# Nanobody design against a Robl_LC7 domain-containing protein

The target was a Robl_LC7 domain-containing protein from Macrostomum lignano.

Target sequence: MDSLRRFLESYLSQVDGLSAILLSDRDGVGLMSAAQPECQWAVEAVVKRGLVPGFCQAAEQAGKLGVGPASAFVTNYGQMTIVLLSCQPLVVTLIGQPDCNIGAMTGLLKDRAFSEQLRRLQQVLPQESGDAAGGSGPVRV

Starting nanobody, numbered sequentially along the chain: EVQLVESGGGLVQTGDSLRLSCAASGSIFDAIIMAWFRQAPGKQRELVARVYGNGATAYADFAKVRFTISRDTAKQTVYLQMSSLRPEDTAVYYCAVYVDFDDYWGQGTQVTVSS

The two are predicted to dock like this:
């Protein structure tokens, strides 16, 4: 547990304005998080308020547009930016300063070390079951 | 490094119960995910159940009513209690754990359910 938390903490310093990373499943169960101390409340609020399940439901409805599955939501608030990234069956939630570089935040899924750890976590989570599930395909990194 | 050994499989009849055990050779106290998967001949391996480090559980649809995952951190063991077994539950059952930055898998235990 400490190893993955420290790994995530290392990314907080690598992306300017990034304040927190939360790894969760589609139901919003928090697997691990790293946050600047002053942002820990926001991580807890995301989990408590059900933002992750809400994102997954919204992404499913957006998939019915026929333009492919939604892979990211970017939400801007006065005091922060929250980015939710689908990496099925995982959801990566990033919390940053209002002026943070959103492209750098979403680019974490393309970071080789970061994506490898997501892949290892995915090995012990449900796999997409194809057409029987009736949903969008998993997000690839 | 963690090594996982499954036990408790065997030949049973429809309607029987079995308890599978997964003994770890190292600490799984800090495991983020502990899970049981199964693979029937000619099919893809599929999740049966998982338990997270915070105690939350989740189950595949076929397992929600009949199966229970649990762990005993003092014994470094993960369990799968299976009841009301059916022939379609026949498979090799694998234990898996994500801990210490890595995923670990057992070699599997055979469960065969006769009609």
């Amino acid at each position: 547990m400490d190893s993955l938390r420290r790994f995530l903490e290392s990314y907080l310093s690598q992306v300017d304005g990034l304040s927190a990373i939360l790894l969760s499943d589609r139901d919003g169960v928090g697997l691990m998080s790293a946050a600047q101390p002053e942002c820990q409340w926001a991580v807890e609020a995301v989990v408590k308020r059900g933002l992750v399940p809400g994102f997954c439901q919204a992404a499913e409805q957006a998939g019915k547009l026929g333009v492919g599955p939604a892979s990211a939501f970017v939400t801007n608030y006065g005091q922060m930016t929250i980015v939710l990234l689908s990496c099925q069956p995982l959801v990566v939630t990033l919390i940053g300063q209002p002026d943070c570089n959103i492209g750098a935040m979403t680019g974490l899924l393309k970071d080789r070390a970061f994506s490898e750890q997501l892949r290892r976590l995915q090995q012990v989570l449900p796999q997409e079951s194809g057409d029987a599930a009736g949903g969008s395909g998993p997000v690839r990194v | 490094e963690v090594q996982l050994v499954e036990s408790g499989g065997g030949l049973v009849q429809t309607g029987d119960s079995l308890r599978l055990s997964c003994a770890a050779s190292g600490s799984i106290f800090d495991a983020i995910i502990m899970a049981w998967f199964r693979q029937a001949p000619g099919k893809q391996r599929e999740l049966v159940a998982r338990v997270y480090g915070n105690g939350a559980t989740a189950y595949a649809d076929f397992a929600k009513v009949r199966f229970t995952i649990s762990r005993d951190t003092a014994k470094q063991t993960v369990y799968l209690q299976m009841s009301s077994l059916r022939p379609e539950d026949t498979a090799v059952y694998y234990c898996a754990v994500y801990v210490d930055f890595d995923d670990y898998w057992g070699q599997g235990t055979q469960v065969t359910v006769s009609s």

Every structure and every judgment about binding here came from computation, not from experiment.

## Step 1: A31L/Y52Q

A31L/Y52Q ranked lower than the starting design. It enlarged the binder's Ala31 in CDR1 and replaced the aromatic Tyr52 in CDR2 with an amide. Neither design could be placed reliably on the target, so no contacts explained the drop.

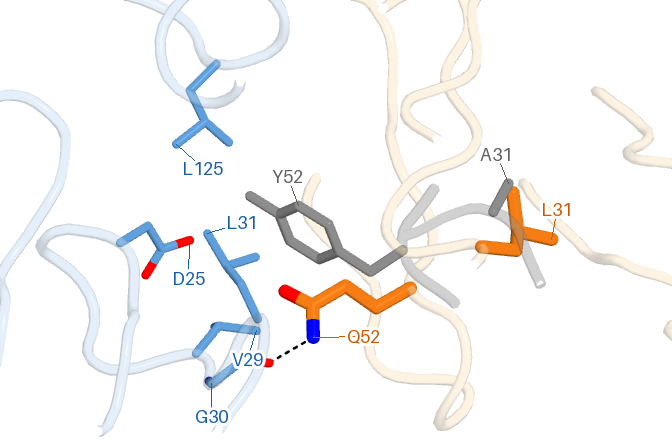
A31L/Y52Q near target Asp25, Val29 and Leu31, with old side chains in gray, new ones in orange and target residues in blue. Only one of the repeated predictions is pictured each time, with dashes for its possible hydrogen bonds; some don't hold up in repeat predictions, and the text doesn't count them.

## Step 2: D30K

D30K, a charge reversal in CDR1, scored below the starting design. The binding position was uncertain with either aspartate or lysine, leaving the cause open.

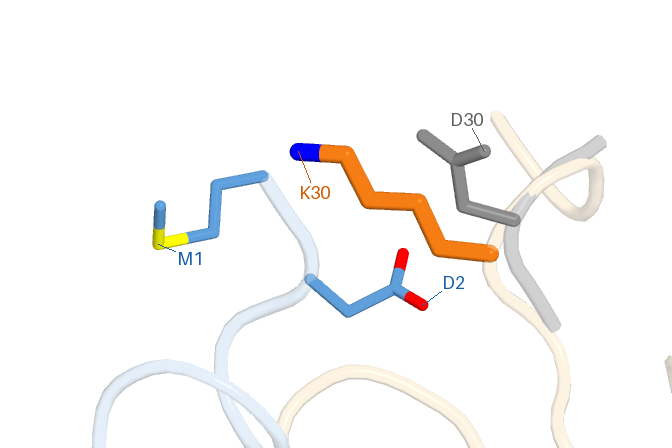
D30K near target Met1 and Asp2.

## Step 3: I32M

I32M underperformed the starting design in silico. A branched CDR1 side chain became a longer, more flexible one, and the model still found no dependable binding arrangement.

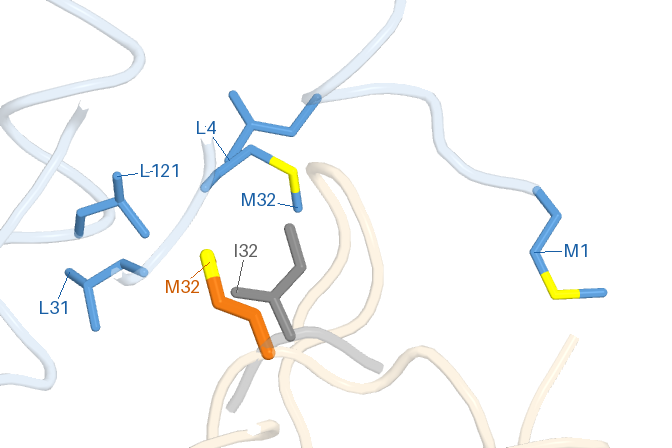
I32M near target Leu4, Leu31 and Leu121.

## Step 4: D103E

D103E in CDR3 was expected to hurt, compared with the start. It kept the negative charge and added one methylene, but neither complex was certain enough to interpret.

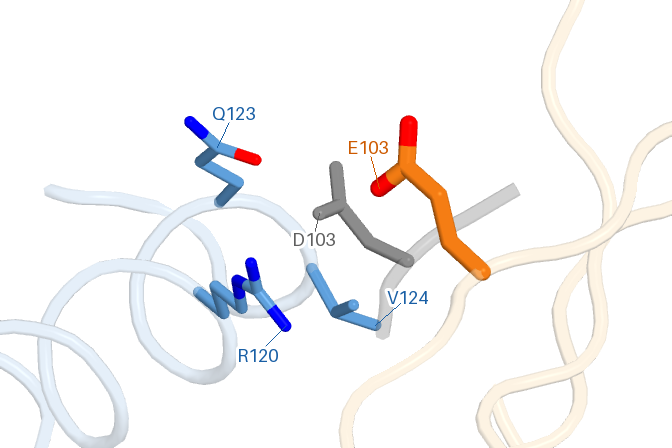
D103E near target Arg120, Gln123 and Val124.

## Step 5: I33S/Y98R

I33S/Y98R ranked lower than the starting design. It put a small polar residue in CDR1 and a positive charge in CDR3. Placement remained unresolved, and the two effects could not be separated.

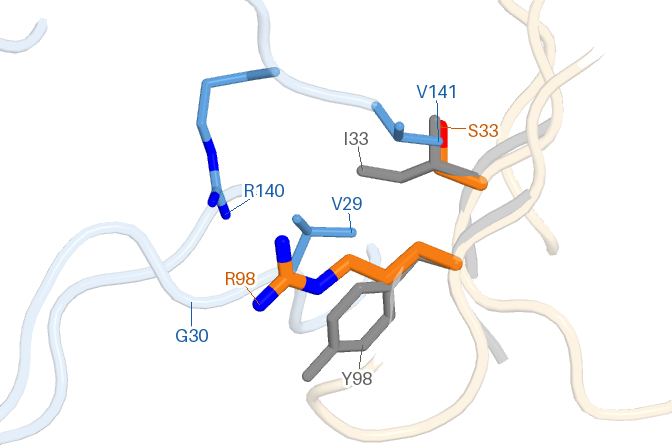
I33S/Y98R near target Val29, Gly30 and Arg140, with the old binder laid onto the new pose.

## Step 6: I33V

I33V scored above the starting design and became the best design so far. With one carbon fewer at this CDR1 position, the nanobody took up a defined pose, its Val33 resting against target Val124 and Leu125. A compact, branched hydrophobic residue may have fitted this patch more easily than isoleucine.

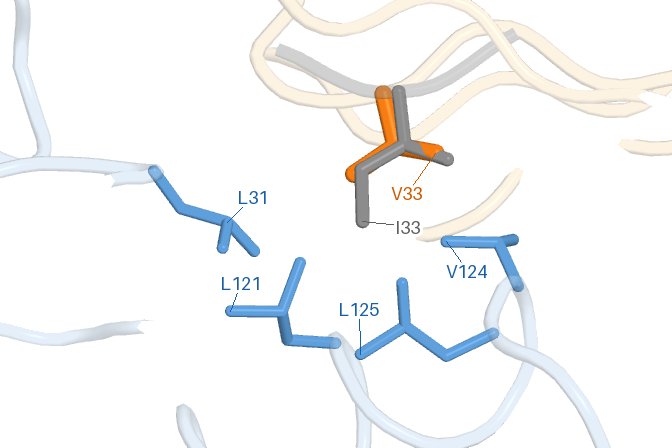
I33V near target Leu121, Val124 and Leu125.

## Step 7: F29S

F29S outperformed the I33V design in silico and was carried forward. Neither phenylalanine nor serine at this CDR1 position touched the target consistently. Any benefit was presumably indirect, perhaps through the shape of the loop.

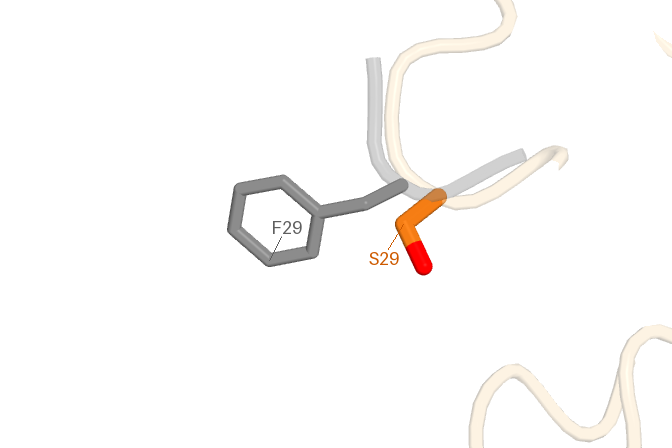
F29S, with no target residue close enough to be drawn.

## Step 8: V33L/D102E

V33L/D102E scored far below the best design so far, F29S/I33V. The binder's Val33 had lain against target Val124 and Leu125, while its CDR3 Asp102 had formed a salt bridge with target Arg120. With both side chains lengthened, the pose became unreliable, though either mutation could have been responsible.

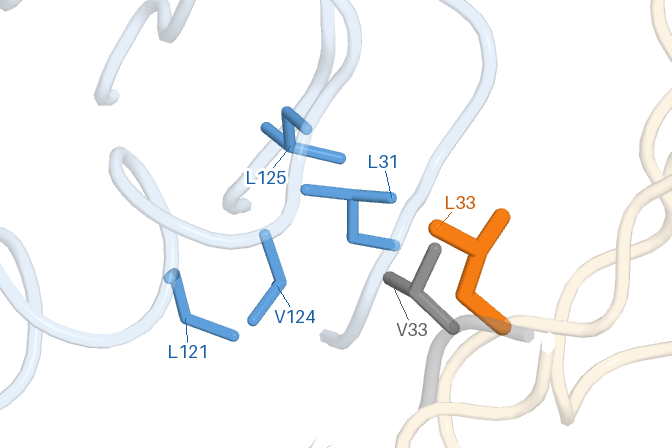
V33L near target Leu31, Val124 and Leu125.

## Step 9: N54Y

N54Y made the nanobody much less likely to bind, by the model. Asn54 in CDR2 had only grazed target Gly30, and with tyrosine there was no trustworthy pose. The edge of the interface may have lacked room for a ring.

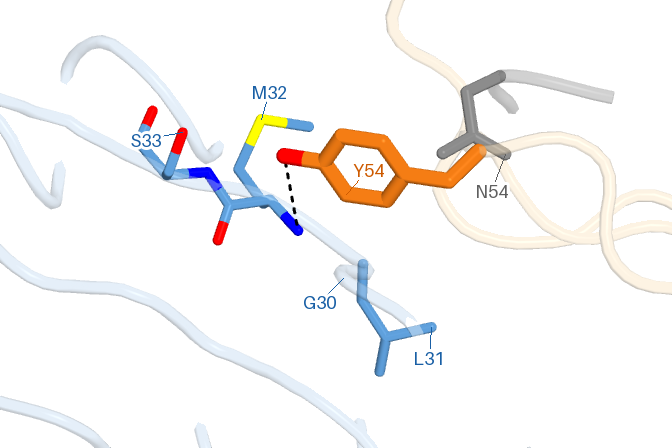
N54Y near target Gly30, Leu31 and Met32.

## Step 10: V33P

V33P ranked far lower than the best design so far. The model no longer placed the binder with confidence, so valine's contacts with target Val124 and Leu125 had no clear replacement. Proline lacks a backbone NH and restricts the chain, which may have distorted the end of CDR1.

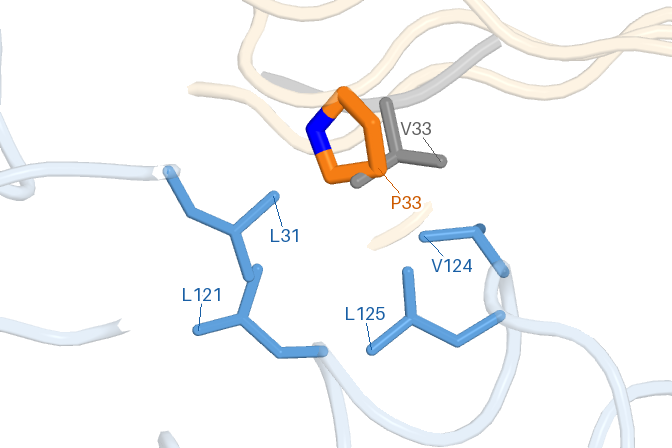
V33P near target Leu121, Val124 and Leu125.

## Step 11: M34T/F101L

M34T/F101L scored far above the best design so far, and both mutations were kept. In CDR3, Leu101 retained phenylalanine's contacts with target Ser3, Leu4, Phe7 and Gln117 and added a backbone hydrogen bond to Gln117. The smaller side chain may have let the loop settle closer to these helices. Binder position 34 in CDR1 made no lasting target contact before or after, but neither mutation was tested alone, so the credit could not be divided.

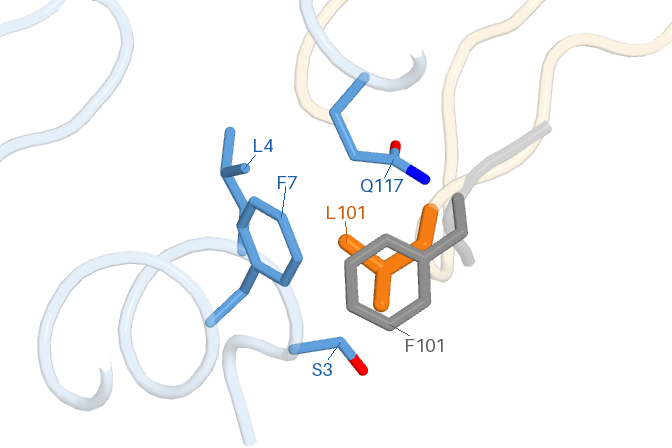
F101L near target Ser3, Leu4, Phe7 and Gln117.

## Step 12: Y98V/D103Q

Y98V/D103Q badly underperformed the best design so far, now F29S/I33V/M34T/F101L, in silico. The binder's Tyr98 had hydrogen-bonded to target Gln117 and leaned on Arg120 and Leu121, while its Asp103 had formed a salt bridge with that arginine. Removing both the ring and the charge from CDR3 left the pose uncertain.

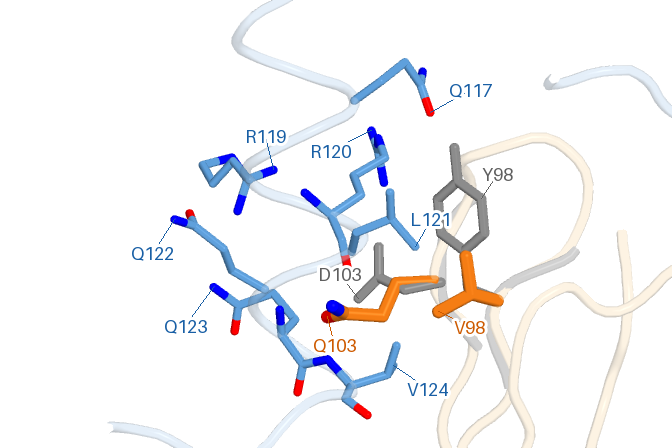
Y98V/D103Q near target Gln117, Arg120 and Leu121, with the variant laid onto the earlier design's pose.

## Step 13: A35M

A35M in CDR1 was expected to hurt considerably. Alanine had only brushed target Val124, whereas methionine pressed against Val124 and Leu125, and the pose shifted. Binder Arg50 gained contact with target Pro126, and binder Asp103 with Val124. However, binder Val33, Tyr52 and Trp105 lost their packing against target Val124, Asp25 and Gln123, respectively. The extra bulk seemed to displace the binder rather than fill a gap.

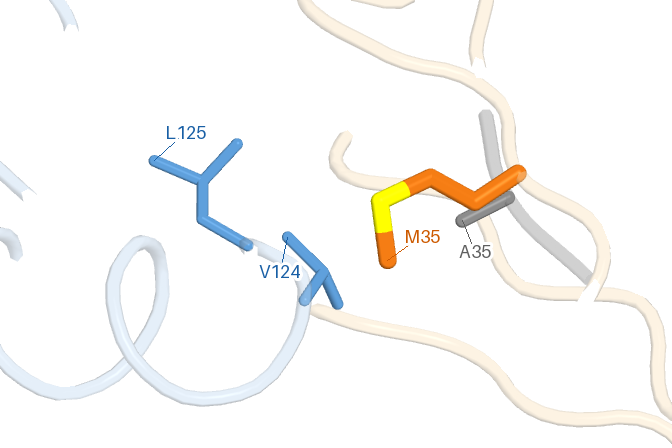
A35M near target Val124 and Leu125.

## Step 14: Y98N

Y98N alone scored far below the best design so far, and its placement was unreliable. Asparagine can form hydrogen bonds, but it probably lacked the reach to target Gln117 and the broad surface that tyrosine had laid against Arg120 and Leu121.

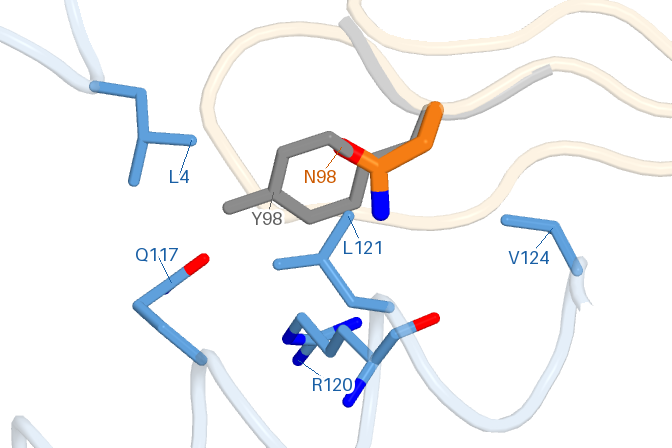
Y98N near target Gln117, Arg120 and Leu121, with the variant laid onto the earlier design's pose.

## Step 15: V33W/V97F

V33W/V97F ranked far lower than the best design so far. Binder Val33 had sat against target Val124 and Leu125, and Val97 in CDR3 had just reached Val124. With two large aromatics in their place, no convincing pose emerged. Crowding was a plausible cause, though neither mutation was isolated.

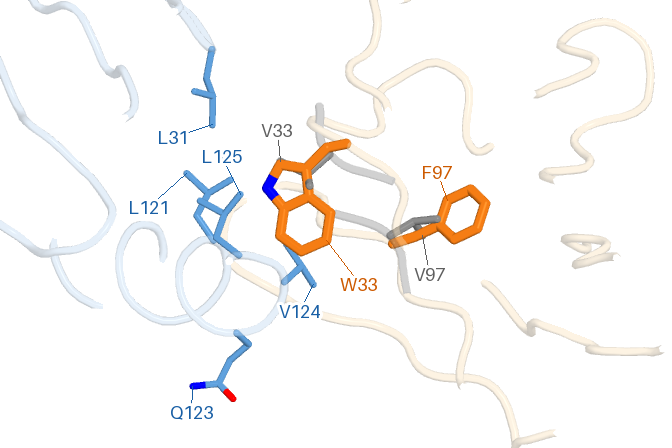
V33W/V97F near target Val124 and Leu125, with the variant laid onto the earlier design's pose.

## Step 16: A96L

With A96L, the nanobody was much less likely to bind, by the model. Leucine at the base of CDR3 turned a glancing contact with target Val124 into a firmer one, but the pose moved and framework Trp105 lost target Gln123. As with A35M, enlarging an alanine beside Val124 appeared to disturb the overall fit.

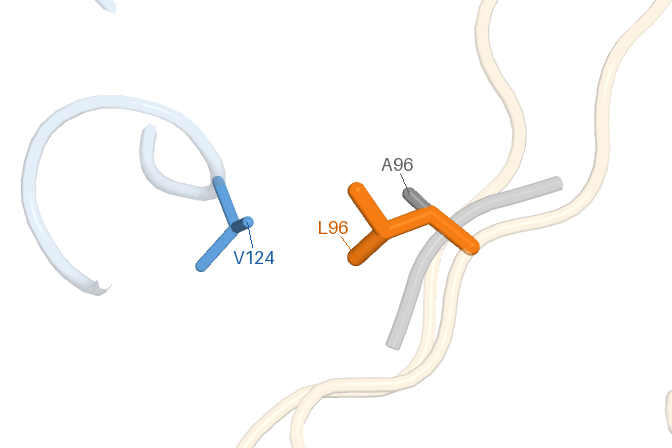
A96L near target Val124.

## Step 17: D103L

D103L scored about the same as the best design so far and was not kept. Leucine gave up the salt bridge to target Arg120 but stayed against that residue and also reached Gln123 and Val124. Binder Leu101 gained a backbone hydrogen bond to Arg120, while binder Trp105 lost contact with Gln123. The gains apparently offset the losses, suggesting that this charge was replaceable.

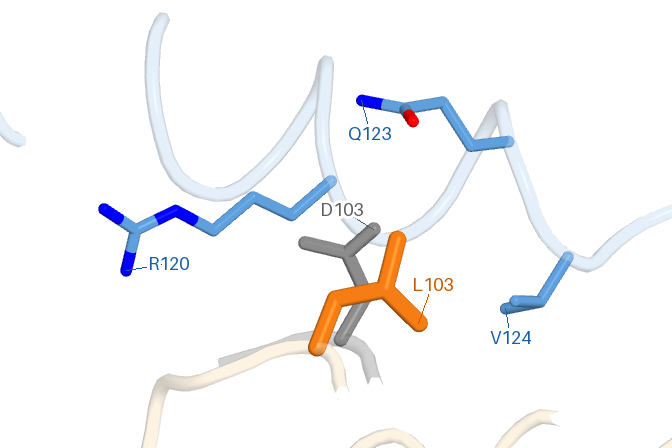
D103L near target Arg120, Gln123 and Val124.

## Step 18: V33L

V33L on its own scored below the best design so far. Leucine kept target Val124 and Leu125 and added Leu31, and binder Ala96 moved against Val124. However, the pose shifted and the salt bridge from binder Arg50 to target Asp25 broke. The longer side chain seemed to gain hydrophobic contact at the expense of the fit nearby.

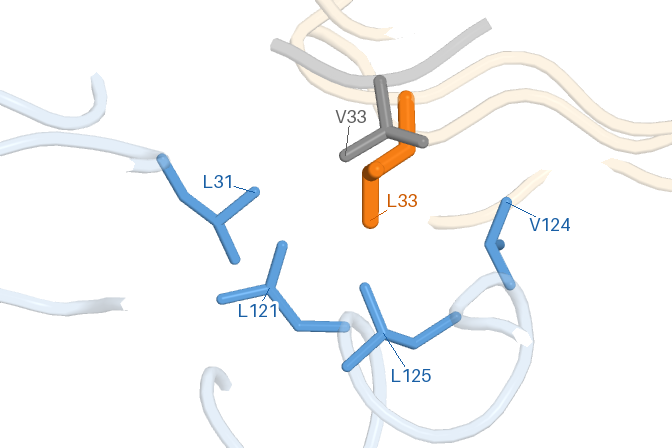
V33L near target Leu31, Val124 and Leu125.

## Final design: F29S/I33V/M34T/F101L

The design from step 11 was the best overall. It ranked far higher than the start, and its interface was predicted with confidence.

Final sequence: EVQLVESGGGLVQTGDSLRLSCAASGSISDAIVTAWFRQAPGKQRELVARVYGNGATAYADFAKVRFTISRDTAKQTVYLQMSSLRPEDTAVYYCAVYVDLDDYWGQGTQVTVSS

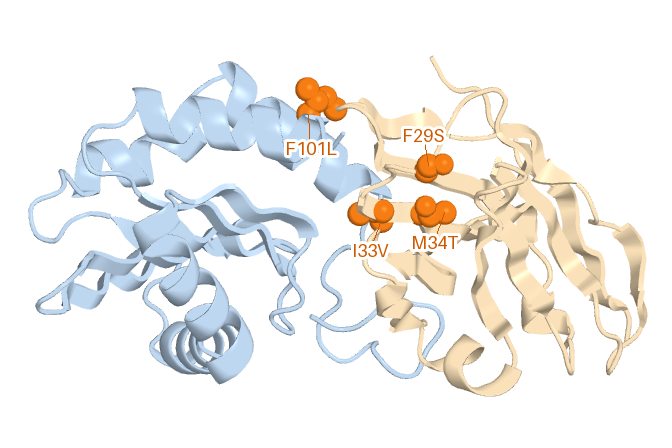
The final complex, with the target in pale blue, the binder in pale orange and the side chains of F29S/I33V/M34T/F101L as orange spheres.

## What the predictions favored for this target

The predictions favored a close hydrophobic fit around target Val124 and Leu125, supplied by binder Val33 and framework Phe37. Framework Trp105 covered target Gln123 and Val124, and framework Leu47 met Pro126. Valine was the best residue tried at binder position 33, and alanine beat larger residues at 35 and 96.

In CDR3, the model preferred tyrosine at 98, combining a hydrogen bond to target Gln117 with packing against Arg120 and Leu121. Leu101, introduced together with Thr34, supplied a hydrophobic side chain for target Leu4 and Phe7. Binder Asp100 hydrogen-bonded to target Ser3, and binder Asp102 and Asp103 paired with target Arg120, although leucine served about as well at 103.

In CDR2, Arg50 and Tyr52 offered target Asp25 a positive charge and a hydrogen bond, with the tyrosine ring also covering target Val29, Leu31 and Leu125. In CDR1, Asp30 hydrogen-bonded to the backbone of target Met1, and Ile32 lay against target Leu4 and Leu31.

The predictions argued against proline at binder position 33, tyrosine at 54, a shorter side chain at 98 and extra bulk facing target Val124 from 33, 35 or 96. Added contacts did not improve predicted binding when they came with a shifted pose.